Reading a nanobody interface with PII uridylyl-transferase

The target, PII uridylyl-transferase from Pasteurellaceae (possibly a single domain of it): MRFLNLDKTDQTEMELFALDRAGLLADVSAVFCELELNLCNAKITTIGEKAEDFFILTNKEDRALNEMERKALLERLLHILN

The starting nanobody: QVQLVESGGGLVQAGGSLRLSCAASGRILSTYLFGWFRQAPGKEREFVAAIFWSDGSAYYADSVKGRFTISRDNAKNTVYLQMNSLKPEDTAVYYCAAFDINGTSLYFGRWDYWGQGTQVTVSS

Predicted starting complex, target first:
């Protein structure tokens, strides 16, 4: 089940579904730091061999990610989590 | 809102090539990210490739880099996966998927829209 935060319009929700592995969260956290994103909340869940994680993020101005920031985050994750 | 239909799967010998198509219908925005996933029997679904609709930037799983090419044709609302140098381990059902990066949530690994899948079988 994915969480949609319709009550908080100035934050961005991210859902991560991937094979769990050593260093997964560290790699994801490094991307957040590289892109100057704030991690406001997280729910870290592992079911079998799969990570099903949920993150609430804001940008460096403490607002929801704009289109450019969303694309940059996805590009970095696509490079890192392969 | 968006419907995806895959085609182009089939039986091919190792070393061969196939081109998969994903025809998209409905309201397709420039902010959509399209991707290909695959699932072999008894295995978890895995990422293969992704392409941003806006500028055609493409990303690949390590297992297919150099062999597969994802592309899109704006006029036909179609995403392609050119698969070359196929190996028996590429045997799987291939799924097209998509989501709007400006939607309520960002996704990695499980997306909003999925096609029905097309079988690719690579014989040794």
């Amino acid at each position: 089940m994915r969480f949609l935060n319709l009550d908080k319009t100035d934050q961005t929700e991210m859902e991560l579904f991937a094979l769990d592995r050593a260093g997964l969260l560290a790699d994801v956290s490094a991307v957040f730091c590289e892109l100057e994103l704030n991690l406001c909340n997280a729910k870290i869940t592992t079911i079998g061999e799969k990570a099903e994680d949920f993150f609430i993020l804001t940008n460096k101005e403490d607002r929801a990610l704009n289109e450019m920031e969303r694309k940059a985050l996805l590009e970095r994750l696509l490079h890192i989590l392969n | 809102q968006v419907q995806l239909v895959e085609s182009g799967g089939g039986l091919v010998q190792a070393g061969g090539s196939l081109r998969l198509s994903c025809a998209a219908s409905g309201r397709i925005l420039s902010t959509y990210l399209f991707g290909w996933f695959r699932q072999a029997p008894g295995k978890e679904r895995e990422f293969v490739a992704a392409i941003f609709w806006s500028d055609g930037s493409a990303y690949y799983a390590d297992s297919v880099k150099g062999r597969f090419t994802i592309s899109r044709d704006n006029a036909k609302n179609t995403v392609y996966l050119q698969m070359n140098s196929l190996k028996p381990e590429d045997t799987a059902v291939y799924y097209c998927a998509a989501f709007d990066i400006n939607g309520t949530s960002l996704y990695f690994g499980r997306w909003d829209y999925w096609g029905q899948g097309t079988q690719v079988t690579v014989s040794s």

The site combines a target strand, Thr12 to Phe17, with a helix running from Glu67 to Leu81. The binder's CDR3 pairs backbone to backbone with the strand, while CDR2 and the framework cover the helix. Numbering is sequential along each chain rather than by an antibody scheme. All structures and binding effects here are computed, not measured in a laboratory.

Each mutant is compared with the template, the best design so far. Mutations are always in the binder.

1. Q: Is S54T/D55F expected to keep, gain or lose binding? A: It is likely to lose a great deal, and no reliable complex emerges. In the template, Asp55 forms a salt bridge with the target's Lys71, which Ser54 only brushes. Phenylalanine cannot supply that charge, a plausible cause, though the threonine may contribute.

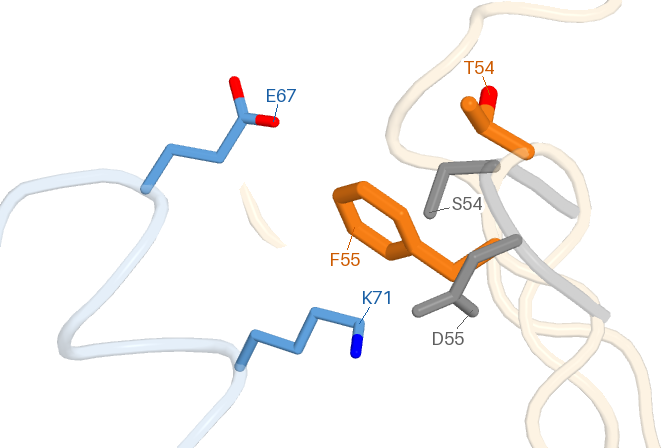
S54T/D55F overlaid on the template's pose near Glu67 and Lys71, with old side chains gray, new ones orange and target residues blue. Throughout, dashed lines are the polar contacts of just the one model drawn; a bond that most other predictions lack is treated as absent in the text.

2. Q: Is N102S/S105A worth synthesizing, judging by its predicted binding? A: No, it is expected to bind far worse. Asn102 and Ser105 hydrogen-bond to the target's Glu67 and Glu13 respectively, whereas their smaller replacements hardly reach them. A new backbone bond from the binder's Thr104 to Glu13 apparently cannot compensate.

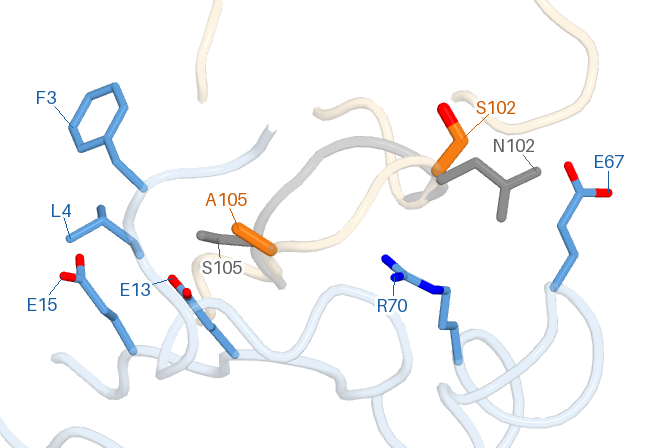
N102S/S105A with target Glu13, Glu15, Glu67 and Arg70.

3. Q: What does I101L/R110K do to predicted binding? A: It sharply weakens it in the model, leaving the placement uncertain. Ile101 rests against the target's Lys71 and Leu74, and Arg110 against its Phe17. Both swaps conserve chemical class, so shape may matter: leucine branches differently, and lysine lacks the flat guanidinium group that suits aromatic rings.

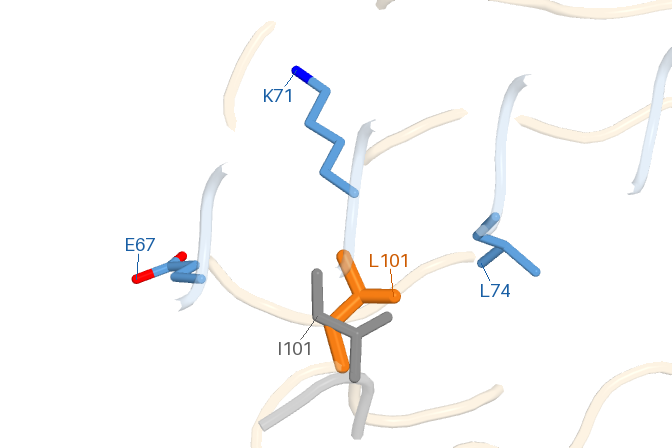
I101L with target Glu67, Lys71 and Leu74.

4. Q: Should we expect F108W/R110F to keep, gain or lose binding? A: It is predicted to lose binding. Trp108 retains the backbone bonds to the target's Glu15 and Phe17 and still meets Leu16, Leu78 and Leu81, but loses Phe108's contact with Leu77. Phe110 touches Phe17 as arginine does. The larger indole may fit this leucine-lined groove less well, although its effect is not isolated.

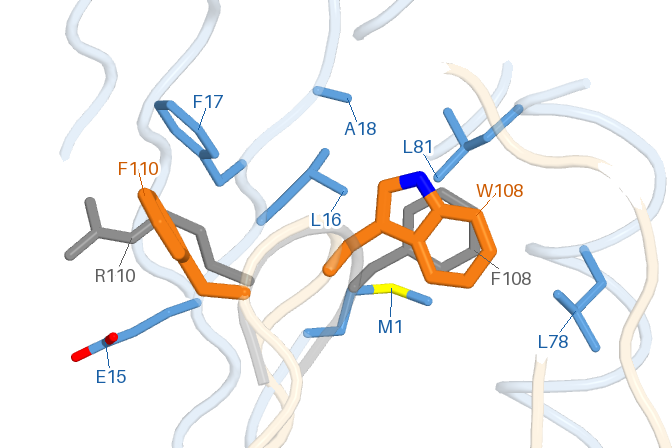
F108W/R110F with target Leu16, Phe17, Leu78 and Leu81.

5. Q: Would F52L/G109I be worth making? A: No, it probably binds far worse, and the model finds no dependable arrangement. Phe52 lies across the target's Lys71 and Glu75, while Gly109 grazes its Phe17. Leucine offers the helix less surface, and isoleucine may crowd or stiffen CDR3.

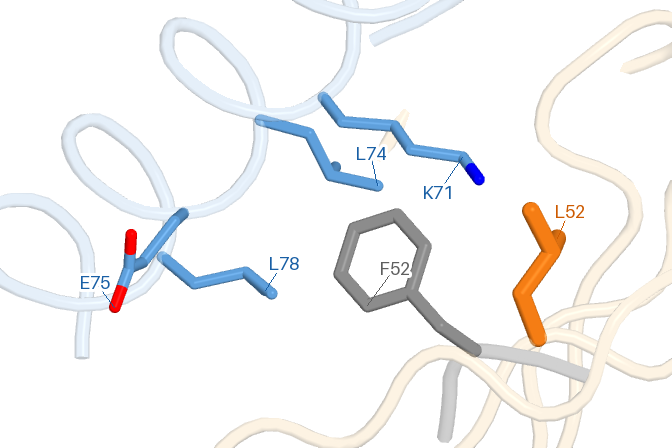
F52L with target Lys71, Leu74, Glu75 and Leu78.

6. Q: How does T31L/S54D affect binding in the model? A: Predicted binding falls steeply. Asp54 gains a salt bridge to the target's Lys71, but Leu31 gives up threonine's contact with Glu67. Some new packing forms along the helix, while the binder's Asn102 and Gly103 lose their hydrogen bonds to Glu67 and Arg70. An attractive charge pair seems unable to pay for a disturbed CDR3.

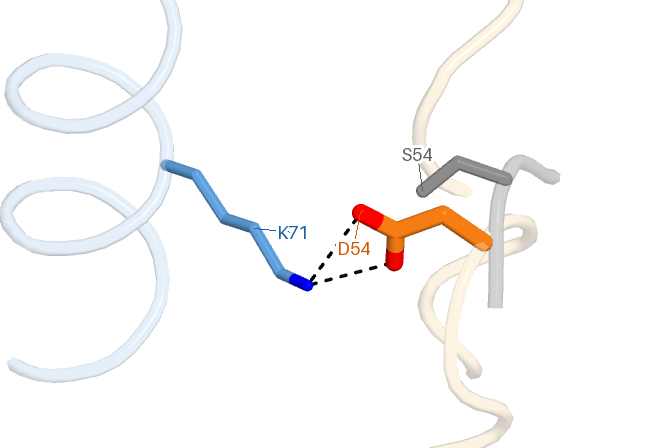
S54D with target Lys71.

7. Q: Is S54A/L106M predicted to keep, gain or lose binding? A: A large loss is likely, with no trustworthy pose. Ser54 makes little contact, but Leu106 nestles among the target's Thr12, Met14 and Arg70 and bonds through its backbone to Glu13 and Glu15. Flexible methionine may anchor that pairing less firmly, though alanine's part is unknown.

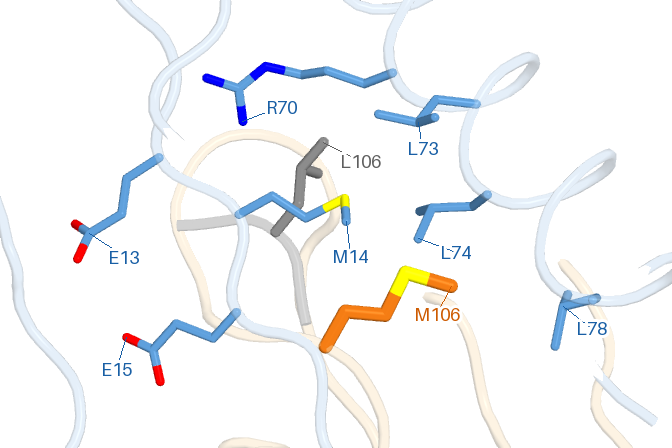
L106M superimposed on the template's pose, with target Met14, Arg70, Leu73 and Leu74.

8. Q: Does A50Y/I101L merit synthesis? A: No, it is predicted to bind far worse and cannot be placed with confidence. Ala50 already touches the target's Leu78, so tyrosine may have no room. I101L, at the position facing the target's Lys71 and Leu74, also appears in mutant 3 and is equally suspect.

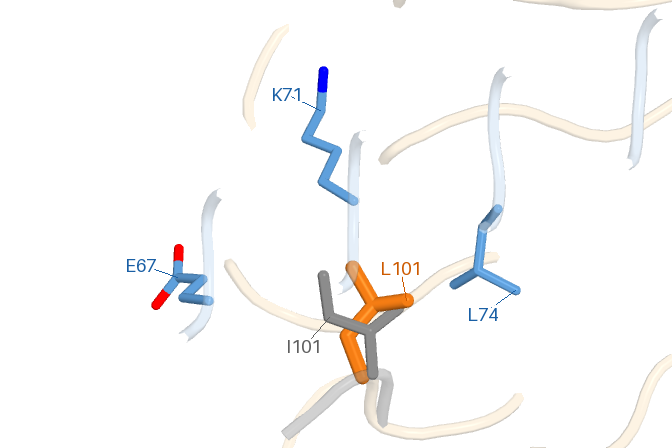
I101L overlaid on the template's pose, with target Glu67, Lys71 and Leu74.

9. Q: What is F108W/W111D expected to do to binding? A: It greatly weakens modelled binding, and the pose becomes unreliable. Trp111 has no lasting target contact, yet this mutant fares worse than mutant 4, which also puts tryptophan in the leucine groove. Perhaps Trp111 supports the binder's own loop in a way that charged aspartate cannot.

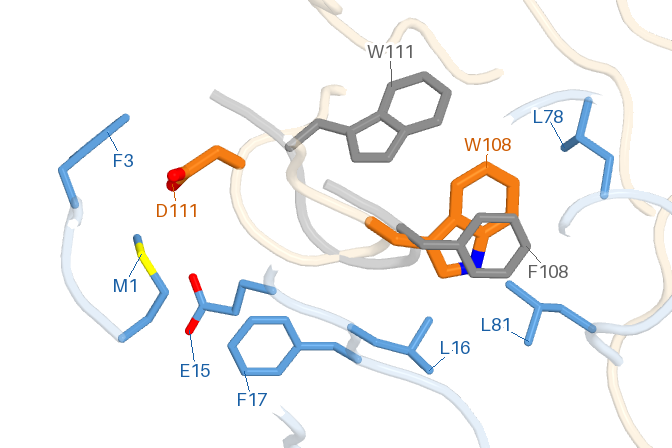
F108W/W111D with target Leu16, Phe17, Leu78 and Leu81.

10. Q: Is S105R/L106E expected to keep, gain or lose binding? A: It is likely to lose heavily, with no settled pose. Arginine might seem a good replacement for Ser105 beside the target's Glu13. Glu106, however, would put a charge where leucine meets the target's Met14, close to its acidic strand residues, which could outweigh any benefit.

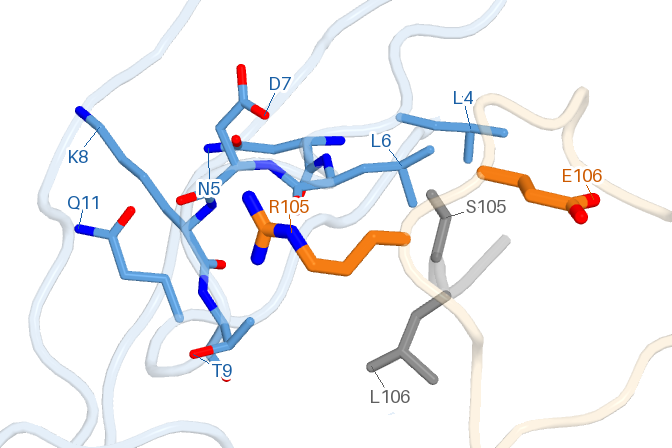
S105R/L106E laid onto the template's pose, with target Leu4, Leu6, Asp7 and Lys8.

11. Q: Is N102K/G103N worth synthesizing? A: No, it is predicted to bind much worse. Both new residues make backbone hydrogen bonds to the target's Arg70, as Gly103 does in the template, but Asn102's bond and packing with Glu67 vanish. Lysine forms no salt bridge there, suggesting that geometry matters more than opposite charge.

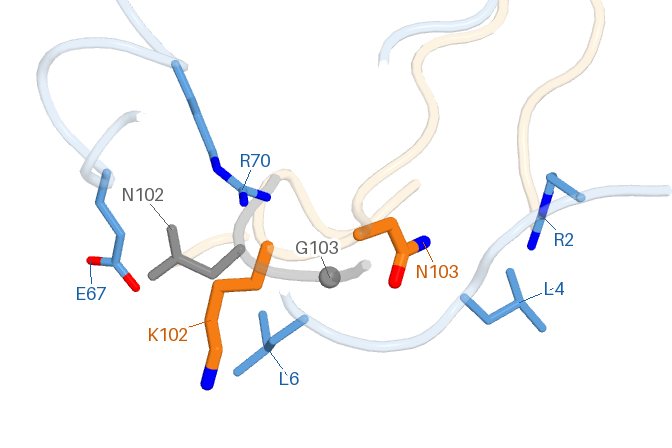
N102K/G103N with target Glu67 and Arg70.

12. Q: What happens to computed binding with G103D/L106N? A: It drops sharply in the prediction, and no convincing complex forms. Gly103 bonds to the target's Arg70 through its backbone, in a conformation aspartate might strain. Asparagine is near leucine's size but polar, probably a poor match for the target's Met14.

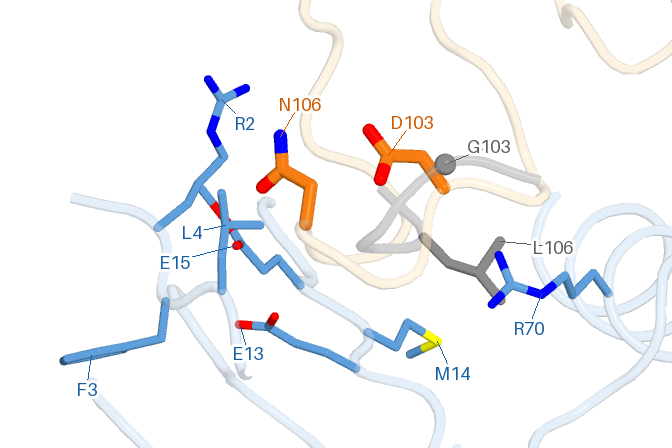
G103D/L106N superimposed on the template's pose, with target Glu13, Met14, Glu15 and Arg70.

13. Q: Would T104M/G109I be expected to keep, gain or lose binding? A: It is likely to lose much of it, and its position is unresolved. Thr104 and Gly109 only skim the target's Glu13 and Phe17, so lost contacts explain little. Since G109I also appears in mutant 5, the loop may need glycine's flexibility.

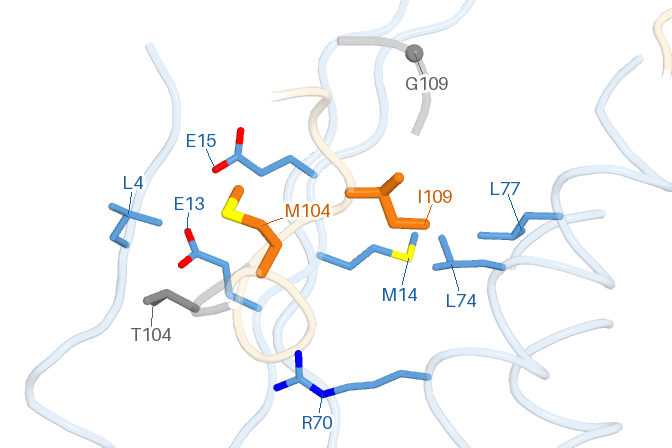
T104M/G109I overlaid on the template's pose, with target Glu13, Met14, Glu15 and Arg70.

14. Q: Is S57N/Y107K worth making, judging by its predicted binding? A: Yes, likely worth it: predicted binding improves, and this mutant becomes the template. Lys107 lies against the target's Glu15 as tyrosine does, and its charge may suit that acidic strand, although no salt bridge appears. Asn57 lightly touches the target's Lys71 and now Glu75. The binder's Phe52 gains contact with Leu78 and its Asp62 a backbone bond to Asn82, while Ser105 loses its bond to Glu13 and Asp55 nears the like-charged Glu75. Neither mutation can be credited alone.

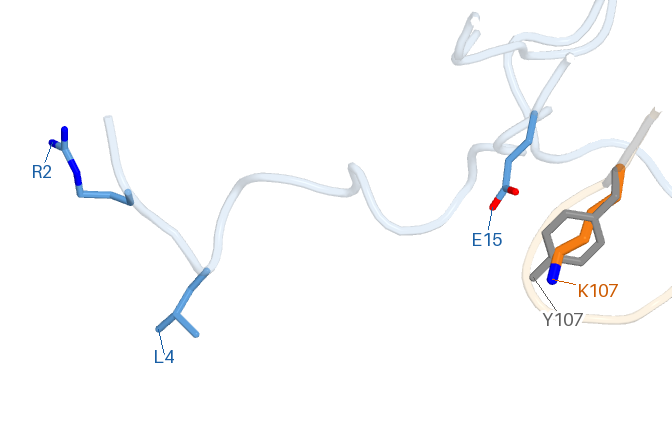
Y107K with target Arg2, Leu4 and Glu15.

15. Q: What does F52L/L106E do to binding in the model? A: It severely weakens predicted binding, leaving no credible pose. In the new template, Phe52 reaches the target's Leu78 and Leu106 its Leu74. Shrinking one and charging the other probably undermines hydrophobic packing, consistent with mutants 5 and 10.

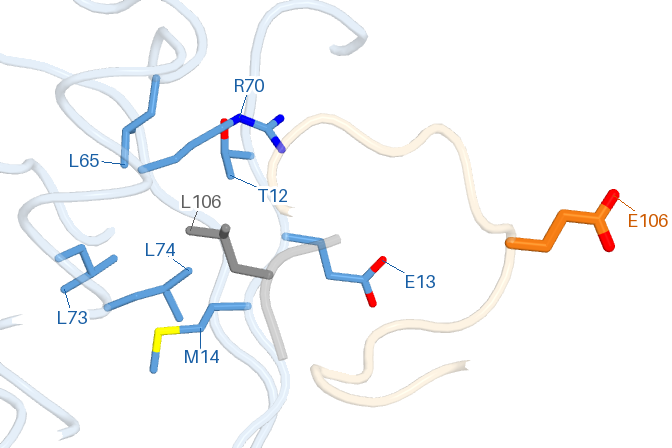
L106E laid onto the template's pose, with target Thr12, Met14, Arg70 and Leu74.

16. Q: Is N57W/N102R expected to keep, gain or lose binding? A: A large loss is likely, and the complex is poorly defined. Tryptophan may be too bulky at Asn57's place beside the target's Lys71 and Glu75. Arginine, like lysine before it, may be too long to reproduce Asn102's hydrogen bond to the target's Glu67.

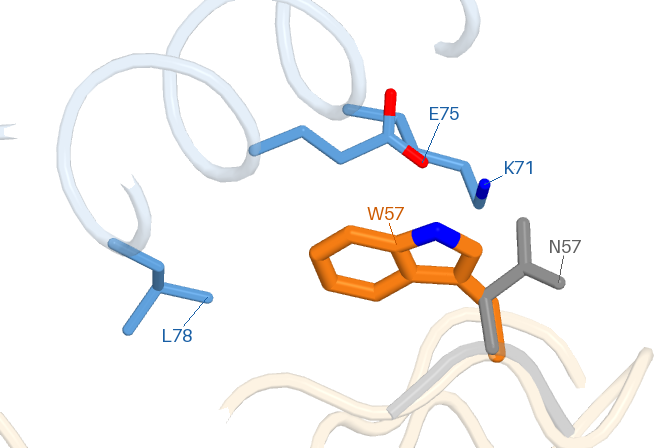
N57W overlaid on the template's pose, with target Lys71, Glu75 and Leu78.

17. Q: Does I101Y/S105L merit synthesis? A: Yes, it is expected to bind better, and it becomes the template, retaining S57N/Y107K. Tyr101 keeps isoleucine's backbone bond to the target's Arg70 and its contacts with Lys71 and Leu74. Leu105 gives up serine's hydrogen bond, by now to Glu15, and lies along the target's Glu13, Met14 and Glu15. The binder's Asn57 gains a hydrogen bond to Glu75 and Phe108 reaches Leu74, while the Asp62 bond and Lys107 contact lapse. Broader packing may explain the gain, but the mutations' shares are unknown.

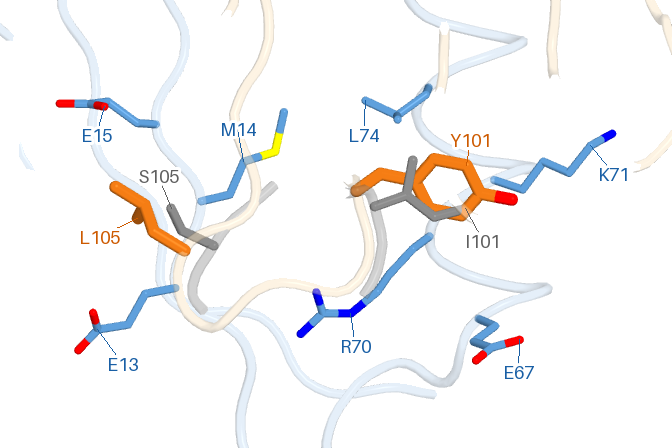
I101Y/S105L with target Glu13, Met14, Glu15, Lys71 and Leu74.

18. Q: How is Y101V/F108Y predicted to affect binding? A: Computed binding weakens greatly, with no reliable placement. Valine offers the target's Lys71 and Leu74 less surface than tyrosine or isoleucine. Tyr108 would push a hydroxyl into the target's leucine groove, where it may lack a partner. Either could be responsible.

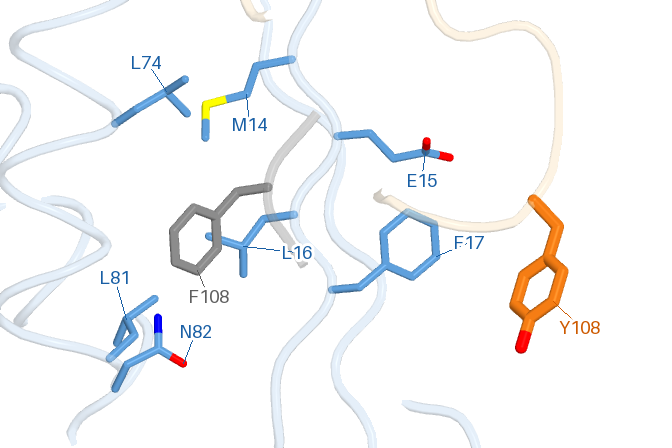
F108Y superimposed on the template's pose, with target Met14, Leu16, Leu74 and Leu81.

19. Q: Is T31Q/T104Y expected to keep, gain or lose binding? A: It is likely to lose a great deal. Tyr104 reaches the target's Thr9 and makes a backbone bond to Glu13, but Gln31 drops threonine's contact with Glu67. The binder's Asn102 switches from Glu67 to Arg70, and Asn57 loses its bond to Glu75. As in mutant 6, replacing Thr31 accompanies a loosened hold on Glu67.

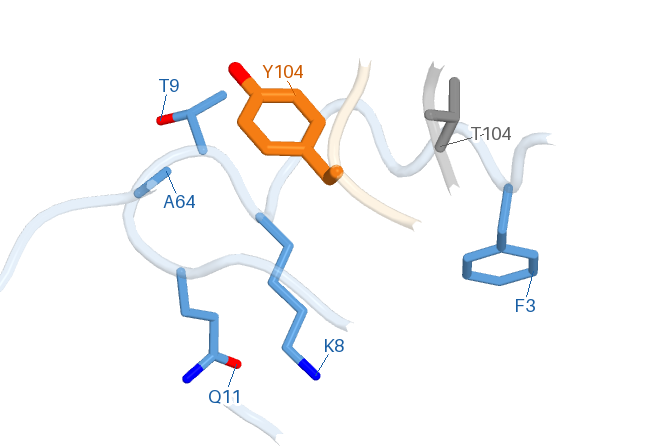
T104Y with target Phe3, Lys8, Thr9 and Gln11.

The best design overall is mutant 17, carrying S57N/I101Y/S105L/Y107K. It has a confidently modelled interface and is predicted to bind far better than the start.

Its sequence: QVQLVESGGGLVQAGGSLRLSCAASGRILSTYLFGWFRQAPGKEREFVAAIFWSDGNAYYADSVKGRFTISRDNAKNTVYLQMNSLKPEDTAVYYCAAFDYNGTLLKFGRWDYWGQGTQVTVSS

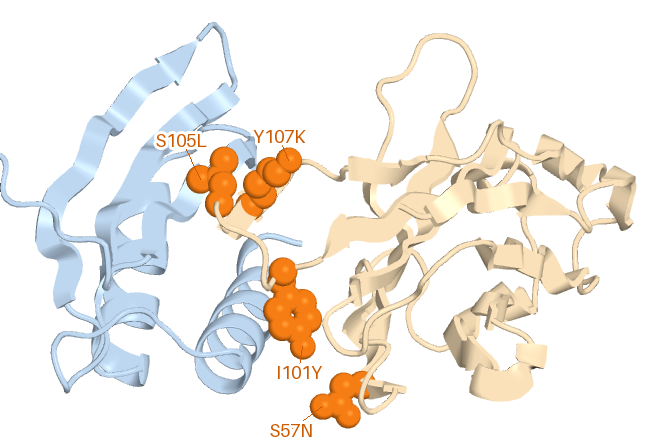
The final complex, with the target pale blue, the binder pale orange and the side chains that differ from the start as orange spheres.

What does this target want? The predictions favor a CDR3 that pairs with the target's Glu13, Glu15 and Phe17 backbone, anchored by Leu106 beside Met14 and by Phe108 in the groove of Leu16, Leu74, Leu77, Leu78 and Leu81. They favor Leu105 along the strand with Tyr101 over the helix, and Lys107 with Asn57, each supported only as a pair. The binder's Phe47, Phe52, Tyr59 and Phe99 add aromatic cover over the target's leucines, with Ala50 staying small. Around this core, the favored polar partners are Thr31 and Asn102 for the target's Glu67, Asp55 for Lys71, Asn57 and Tyr59 for Glu75, and Glu44 for Lys50.

The predictions disfavor polar or charged residues at binder position 106, larger rings at 108, leucine at 52 or 101, long basic side chains at 102, and replacement of Thr31, Gly103 or Gly109. Because every mutation comes with a partner, these cautions remain inferences.